User: The target is a 2Fe-2S ferredoxin-type domain-containing protein from Lacimicrobium.

Target sequence: MTAIRFIQPDGNAITINAESGVSLMVAAQENDLPGMAAICGGCCSCGTCHVQLPPESAEKVPAPYVGEQQILAQLPTATSGSRLACQVVVTDALENISVQLLEP

Starting minibinder: DAFEEMLRRWRREVEELRREASSEALREQVERMEEIIEIARRKGPSSERKMARNFEHNLGMYMILKNQ

Computed backbone of the complex, before any changes:
């Protein structure tokens, strides 16, 4: 289990213990996080699972692959810390990272 | 059983996607889907719902990249 802090759009933080091997999106959905459910709706194929990683958290996460970068480049709100939650696999290396959920 | 049938179906589907993959982005996505199948196999039947969500989202991403 890996502790991950999800920061809601209103600034409230909820920490969950995520199972290794699932994505950040699945981990959030399994814990019924309100911000993730509102943003993603259960489908990441259209880029709706867009989250932002603060710089210190982004350092601990492997860089996005070419396909993820291509999708993120199409999102007008993407920044240098942007990721697709369905593409970030939970590992022990991600202990205590923060993930900023975005407004729907 | 239903879980093993699901894994066999995913393997066949991913093999077809690999044969069709014409770009680096598509080949990377196939590799991620193959990893999901292996993780699901190791976790066993209790992981079916979680790993099916992972797989379906990554298949959706493959299709988006294919159409770019």
């Amino acid at each position: 289990m890996t502790a991950i802090r999800f920061i809601q759009p209103d600034g409230n933080a909820i920490t969950i213990n995520a199972e290794s091997g699932v994505s950040l999106m699945v981990a959030a959905q399994e814990n019924d996080l309100p911000g993730m459910a509102a943003i993603c709706g259960g489908c990441c194929s259209c880029g709706t699972c867009h989250v932002q990683l603060p710089p210190e958290s982004a350092e601990k996460v492997p860089a996005p692959y070419v396909g993820e970068q291509q999708i993120l480049a199409q999102l007008p709100t993407a920044t240098s810390g942007s990721r697709l939650a369905c593409q970030v696999v939970v590992t022990d290396a991600l202990e205590n990272i923060s993930v900023q959920l975005l407004e729907p | 059983d239903a879980f093993e049938e699901m894994l066999r179906r995913w393997r066949r589907e991913v093999e077809e996607l690999r044969r069709e993959a014409s770009s680096e982005a598509l080949r990377e996505q196939v590799e991620r889907m193959e990893e999901i199948i292996e993780i699901a196999r190791r976790k066993g039947p209790s992981s079916e719902r979680k790993m099916a969500r992972n797989f379906e989202h990554n298949l959706g991403m493959y299709m988006i990249l294919k159409n770019q």

Reply: Every structure and outcome here is a computed prediction, not an experimental measurement.

User: The first trial is K50H+M61S. Binder K50 forms a salt bridge with target E19 and touches V22, V26 and E30, while binder M61 rests against target G67, E68, I71 and Q87. What happens?

Reply: The pair is predicted to destabilize the complex severely, leaving no reliable binding arrangement. Histidine is mostly uncharged and serine is tiny, so a salt bridge and a broad packing contact probably disappear together.

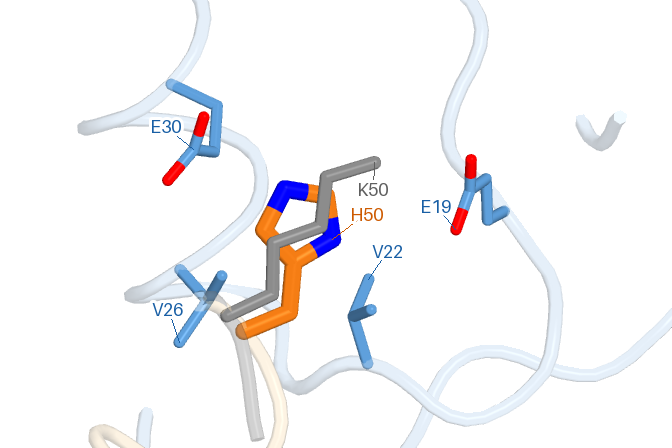
K50H near target E19, V22, V26 and E30, with the old side chain gray, the new one orange and target residues blue. In every panel, a dashed line is a polar contact in that particular model; the discussion ignores those that don't recur across predictions.

User: What about E24D+I39R+R49Y? E24 grazes target V66, I39 lies against target G21, and R49 pairs with target E30.

Reply: This is expected to be a far weaker binder, and the model cannot place it with confidence. A charged arginine may fit poorly against the glycine, and tyrosine cannot form the salt bridge, but the effects cannot be separated.

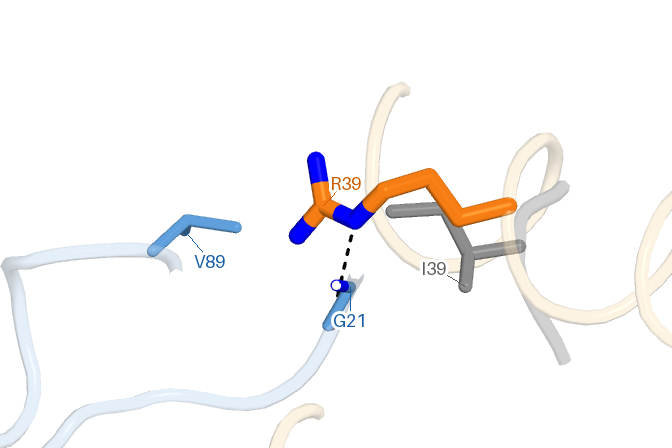
I39R beside target G21 and V89.

User: And I39Y+L65W? I39 covers target G21, and L65 sits against target G67 and I71.

Reply: These changes are predicted to be very harmful, and no dependable structure of the complex emerges. Glycines let a partner approach closely, so large rings may not fit there.

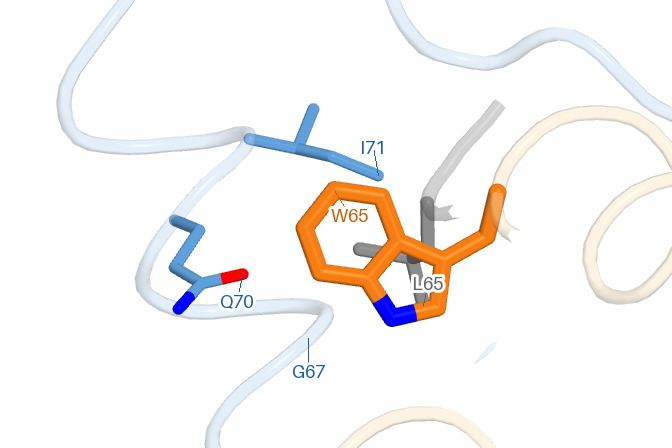
L65W with target G67, Q70 and I71.

User: How does R53L+H57N fare? R53 hydrogen-bonds to target Q29. H57 touches target M25, C43 and C44 and bonds to the backbone of G42.

Reply: It is predicted to stabilize the complex and becomes the template, the design that further changes build on. L53 now leans on target V26, and N57 on target C86. A nonpolar neighbor for the valine and a smaller side chain near the cysteines may fit better, though either change could account for the gain.

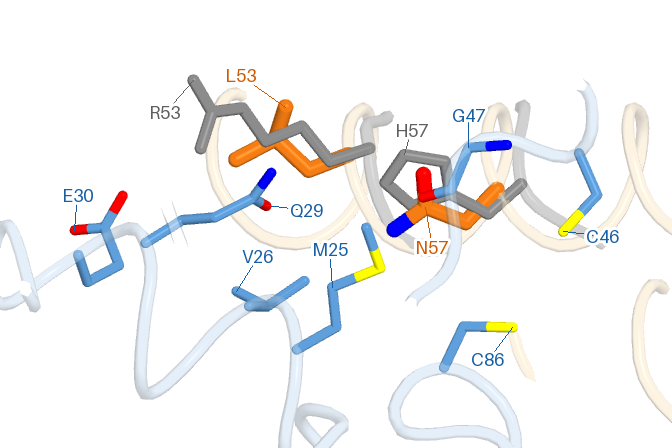
R53L+H57N among target M25, V26, Q29 and C86.

User: What does N54I+I64Y do? N54 hydrogen-bonds to the backbone of target G21 and S23 and to the S23 side chain, and touches V26. I64 contacts target S45, C46 and I71.

Reply: The result is expected to be a much weaker binder. I54 rests on target V22 and V26 without those bonds. Y64 gives up target C46 but bonds to Q74, and binder N57 gains a bond to the target G42 backbone. These additions apparently cannot offset the losses, perhaps because isoleucine leaves backbone groups without a partner.

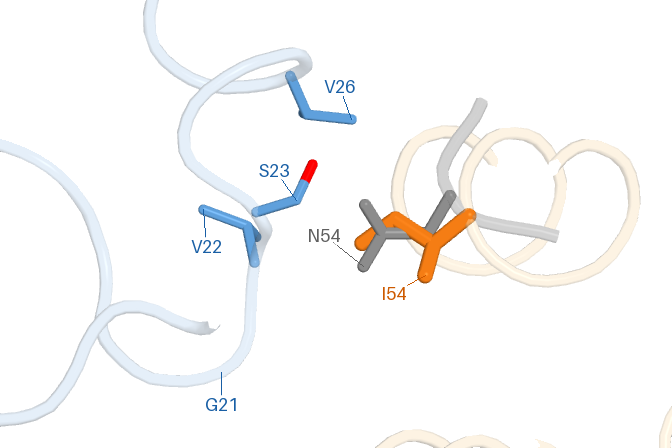
N54I next to target G21, V22, S23 and V26.

User: What about R32N+Q68N? R32 lies against target Y65 and Q87, bonding to both the backbone and side chain of Q87. Q68 hydrogen-bonds to target Q74.

Reply: A large destabilization is predicted. Both asparagines only brush the former partners, and binder L53 loses target V26. They are probably too short to make the bonds.

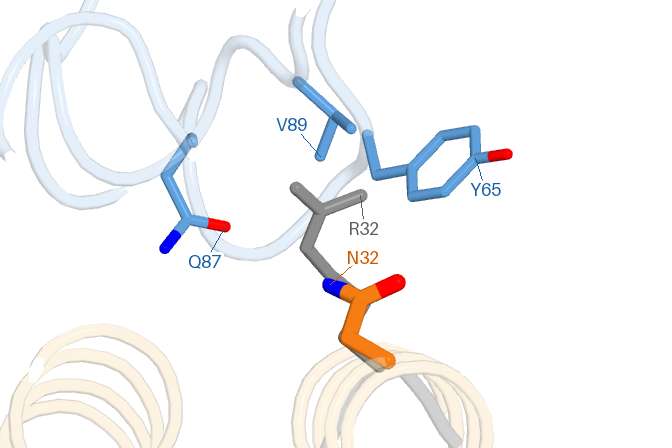
R32N facing target Y65, Q87 and V89.

User: And L65T+Q68I? L65 covers target G67 and I71, and Q68 bonds to target Q74.

Reply: This pair is predicted to be harmful. T65 hardly reaches the target, and I68 rests on target Q70 with no hydrogen bond. Binder M61 also trades target G67 and E68 for C86. The binder's end likely loses both nonpolar packing and a polar anchor.

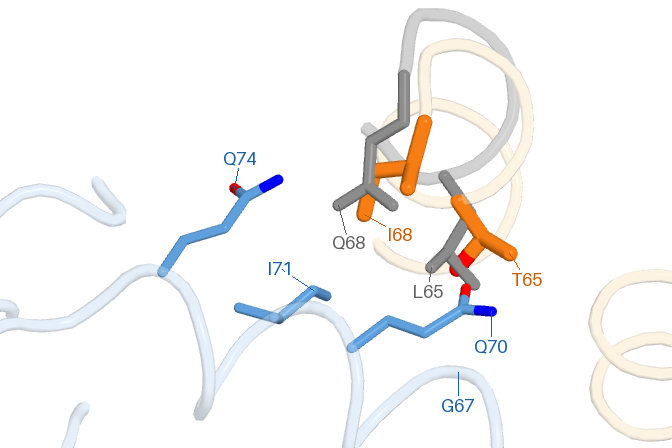
L65T+Q68I along target G67, Q70, I71 and Q74.

User: What comes of I39M+I64V? I39 touches target G21, and I64 touches target S45, C46 and I71.

Reply: They are predicted to be harmless but bring no gain, so the template stays. M39 still covers target G21, V64 keeps only target I71, and binder R32 packs less against target Q87. The contacts with target S45 and C46 seem dispensable.

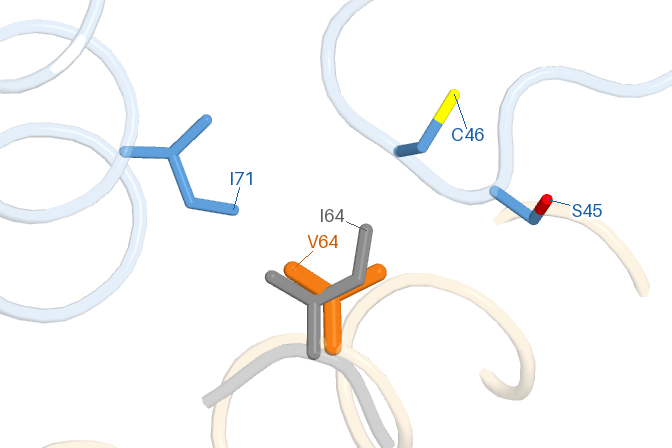
I64V near target S45, C46 and I71.

User: How about A25M+Q29E+L53I? A25 sits against target V66, binder Q29 skims target Q87, and L53 touches target V26.

Reply: A far weaker binder is expected, with no trustworthy placement on the target. Methionine may crowd a spot sized for alanine, although the added charge or the branched isoleucine could also matter.

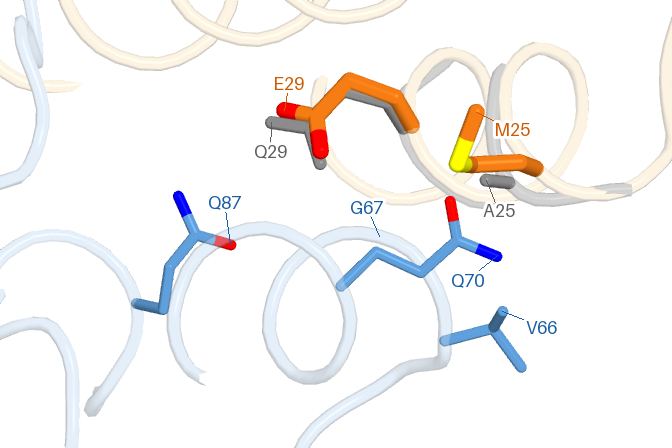
A25M+Q29E opposite target V66, G67, Q70 and Q87.

User: And A25Q+R32I+N54F? A25 meets target V66, R32 holds target Y65 and Q87, and N54 bonds to target G21 and S23.

Reply: The combination is predicted to be very harmful, and how it would dock is uncertain. Neither isoleucine nor phenylalanine has a side chain that hydrogen-bonds, so two polar anchors probably go at once, while position 25 again grows.

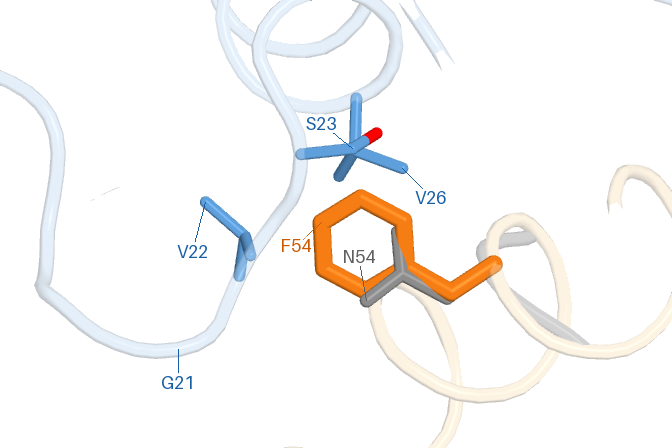
N54F near target G21, V22, S23 and V26, overlaid on the template's pose.

User: What does R49K+Q68E do? R49 forms a salt bridge with target E30, and Q68 bonds to target Q74.

Reply: It is predicted to destabilize the complex. K49 makes no lasting contact, though binder K50 picks up target E30 and E68 on the binder keeps the bond to target Q74. Binder N57 gains a bond to the target G42 backbone, while I64 loses target I71. These mixed shifts do not clearly explain the drop.

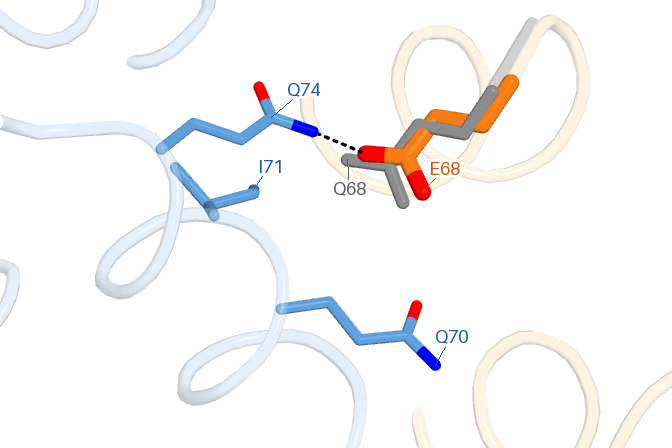
Q68E beside target Q70, I71 and Q74.

User: What about K50D+L65K? K50 pairs with target E19 and touches V22, V26 and E30. L65 lies on target G67 and I71.

Reply: This is expected to be a much weaker binder, and it docks differently. D50 only grazes target Y65, and K65 has no persistent partner. The target's glutamates probably repel aspartate, and lysine is a poor match for a nonpolar patch.

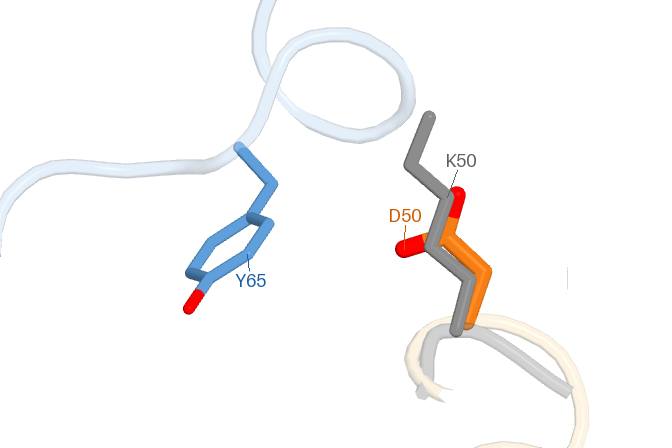
K50D with target Y65, the two binders superimposed.

User: And E24I+R32K+R49K? E24 brushes target V66, R32 engages target Y65 and Q87, and R49 pairs with target E30.

Reply: The set is predicted to be essentially neutral, and the template is kept. I24 still just brushes target V66, while K32 retains target Y65 and a bond to the Q87 side chain, suggesting that a long, positive residue suffices. K49 again makes no lasting contact, so that salt bridge looks optional, and Q68E becomes the likelier cause of the earlier drop.

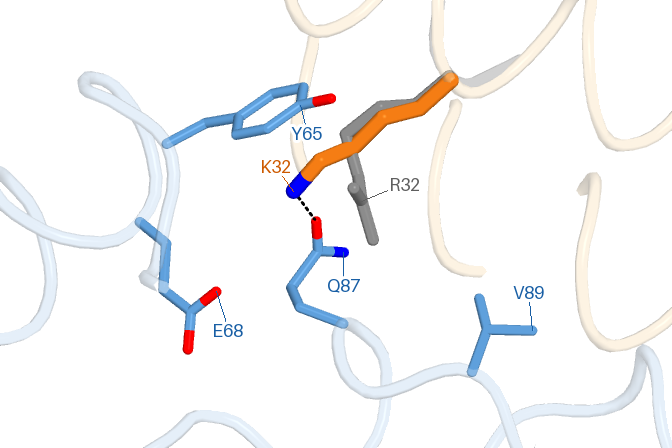
R32K near target Y65, E68, Q87 and V89.

User: How does R32Y+R49I fare? R32 contacts target Y65 and Q87, and R49 reaches target E30.

Reply: It is predicted to destabilize the complex greatly, with no convincing bound arrangement. Since the salt bridge at 49 seems expendable, suspicion falls on the rigid ring at 32, though losing two positive charges against an acidic target may also count.

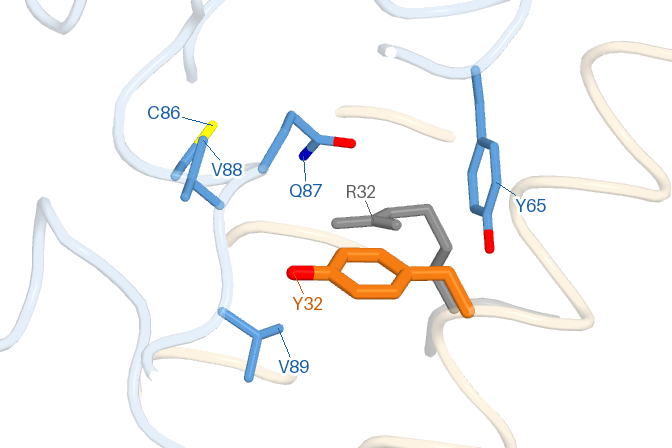
R32Y with target Y65, C86, Q87 and V89.

User: What about E28F+R32F+K43R? E28 touches target Y65 and V66 and bonds to the V66 backbone. R32 holds target Y65 and Q87. K43 pairs with target E19 and bonds to the S20 backbone.

Reply: A weaker binder is expected. R43 preserves both interactions. The phenylalanines keep the packing, with F32 adding target V89, but lose the hydrogen bonds. Nearby, binder N58 bonds to the target C86 backbone and I64 gains target C43, while N57 and M61 each shed a contact. The rings' packing apparently cannot replace the bonds.

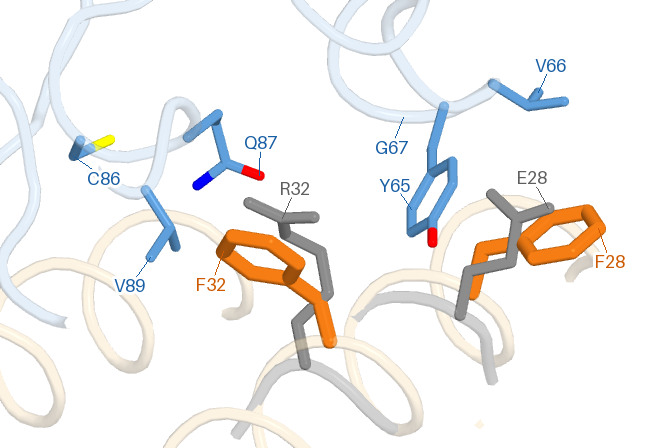
E28F+R32F against target Y65, V66, Q87 and V89.

User: And R8E+E35A+N54Q? R8 and E35 have no lasting contact with the target. N54 bonds to target G21 and S23 and touches V26.

Reply: This is expected to be a much stronger binder, and it becomes the template. Q54 keeps the bonds to the target G21 and S23 backbone and, though it drops the one to the serine side chain, nestles against V22, S23 and V26. Binder R32 packs less on target Q87. The longer amide plausibly fills the site better, but E8 and A35, still without contacts, could contribute indirectly.

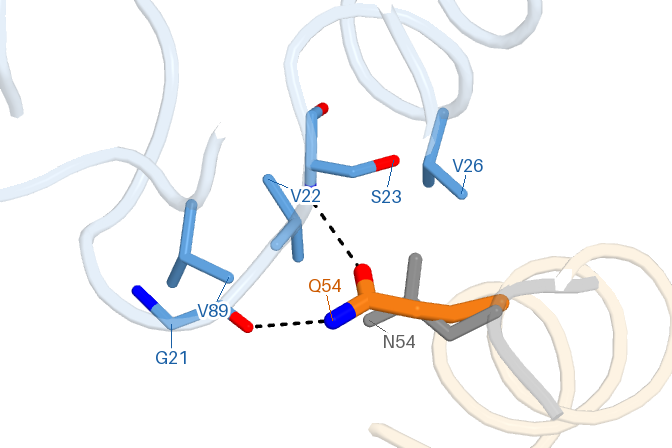
N54Q beside target G21, V22, S23 and V26.

User: What does E28K+Q29R do? E28 lies against target Y65 and V66 and bonds to the V66 backbone. Binder Q29 skims target Q87.

Reply: These changes are predicted to be very harmful, leaving the binder's position unresolved. Glutamate probably accepts a hydrogen bond from the backbone, which lysine cannot do, and both new charges sit near binder R32.

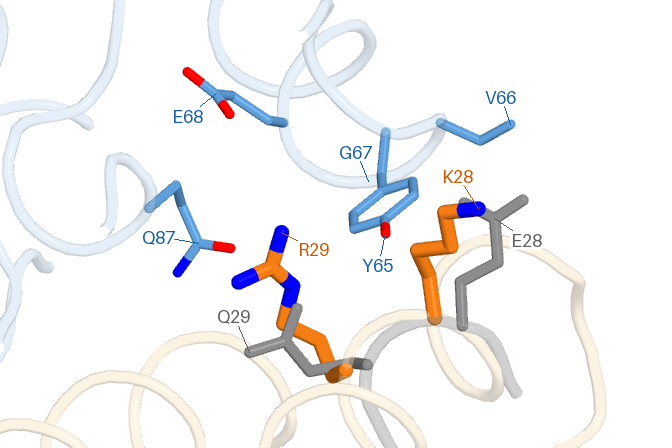
E28K+Q29R near target Y65, V66 and Q87, overlaid on the template's pose.

User: How about R49N+Q54L+M61N? R49 pairs with target E30, Q54 bonds to the target G21 and S23 backbone, and M61 touches target G67, E68, I71, L84 and Q87.

Reply: The model predicts strong destabilization and finds no reliable complex. Leucine cannot make glutamine's bonds, and asparagine is short and polar for methionine's niche, so either could be responsible.

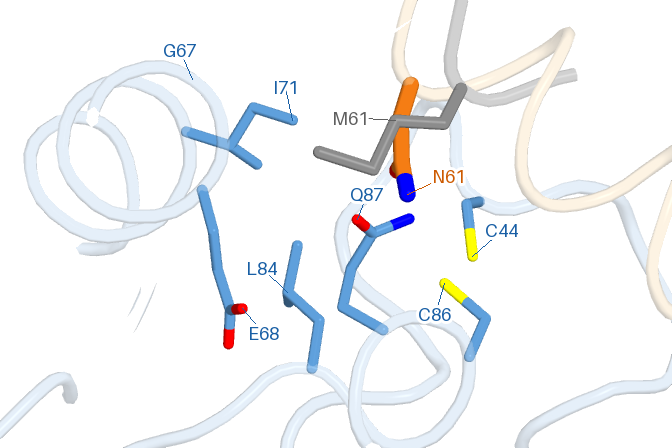
M61N among target G67, E68, I71, L84 and Q87.

User: And M61E+L65F? M61 fills that same niche, and L65 covers target G67 and I71.

Reply: It is expected to be a far weaker binder, again without a credible placement. Glutamate would bury a negative charge beside target E68, and phenylalanine may be too bulky over target G67.

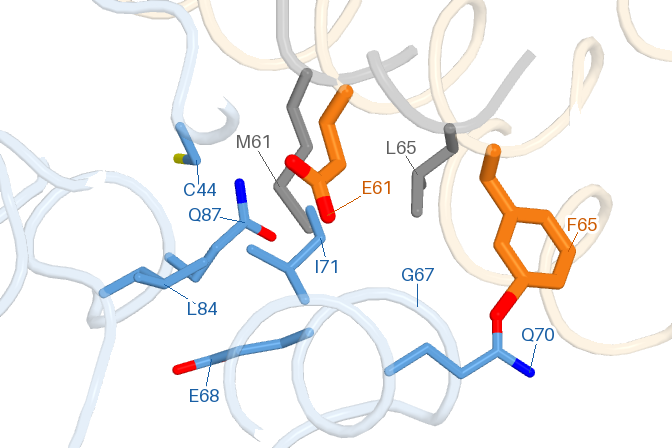
M61E+L65F facing target G67, E68, I71 and L84.

User: Which design is best overall?

Reply: The one carrying R53L+H57N and R8E+E35A+N54Q. It is expected to be a much stronger binder than the start, and its interface is modelled with confidence.

Final sequence: DAFEEMLERWRREVEELRREASSEALREQVERMEAIIEIARRKGPSSERKMALQFENNLGMYMILKNQ

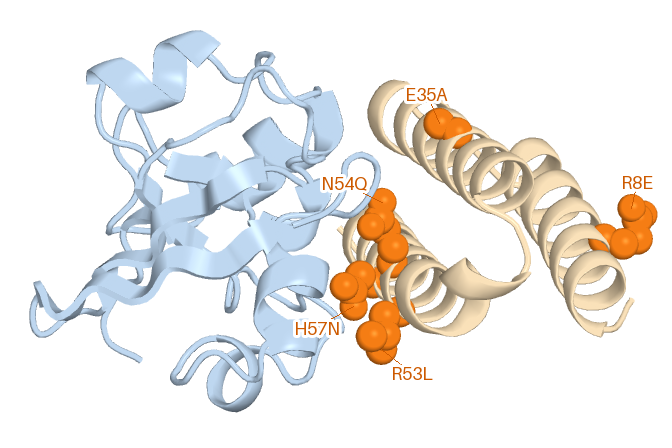
The final complex, with the target pale blue, the binder pale orange and the side chains that differ from the start as orange spheres.

User: What does this target want from a binder?

Reply: The predictions favor polar anchors around a nonpolar patch, carried mainly by the binder's second and third helices. Since changes always come in groups, each position's role is an inference.

On the binder, they favor glutamine at 54 for the target G21 and S23 backbone, glutamate at 28 for the target V66 backbone, and arginine or lysine at 32 for target Y65 and Q87. K43 and K50 supply positive charge for target E19, N58 bonds to target Q87, and Q68 to target Q74. For packing, they favor M61 and L65 over target G67 and I71, a small A25 against target V66, and medium nonpolar side chains at 39 and 64. L53 and N57 are favored as a pair, while 24 and 49 appear to have some latitude.

They disfavor nonpolar replacements for the hydrogen-bonding residues at 28, 32, 54 and 68, reversed charges at 28 or 50, polar residues at 61 or 65, and bulky rings against the target's glycines.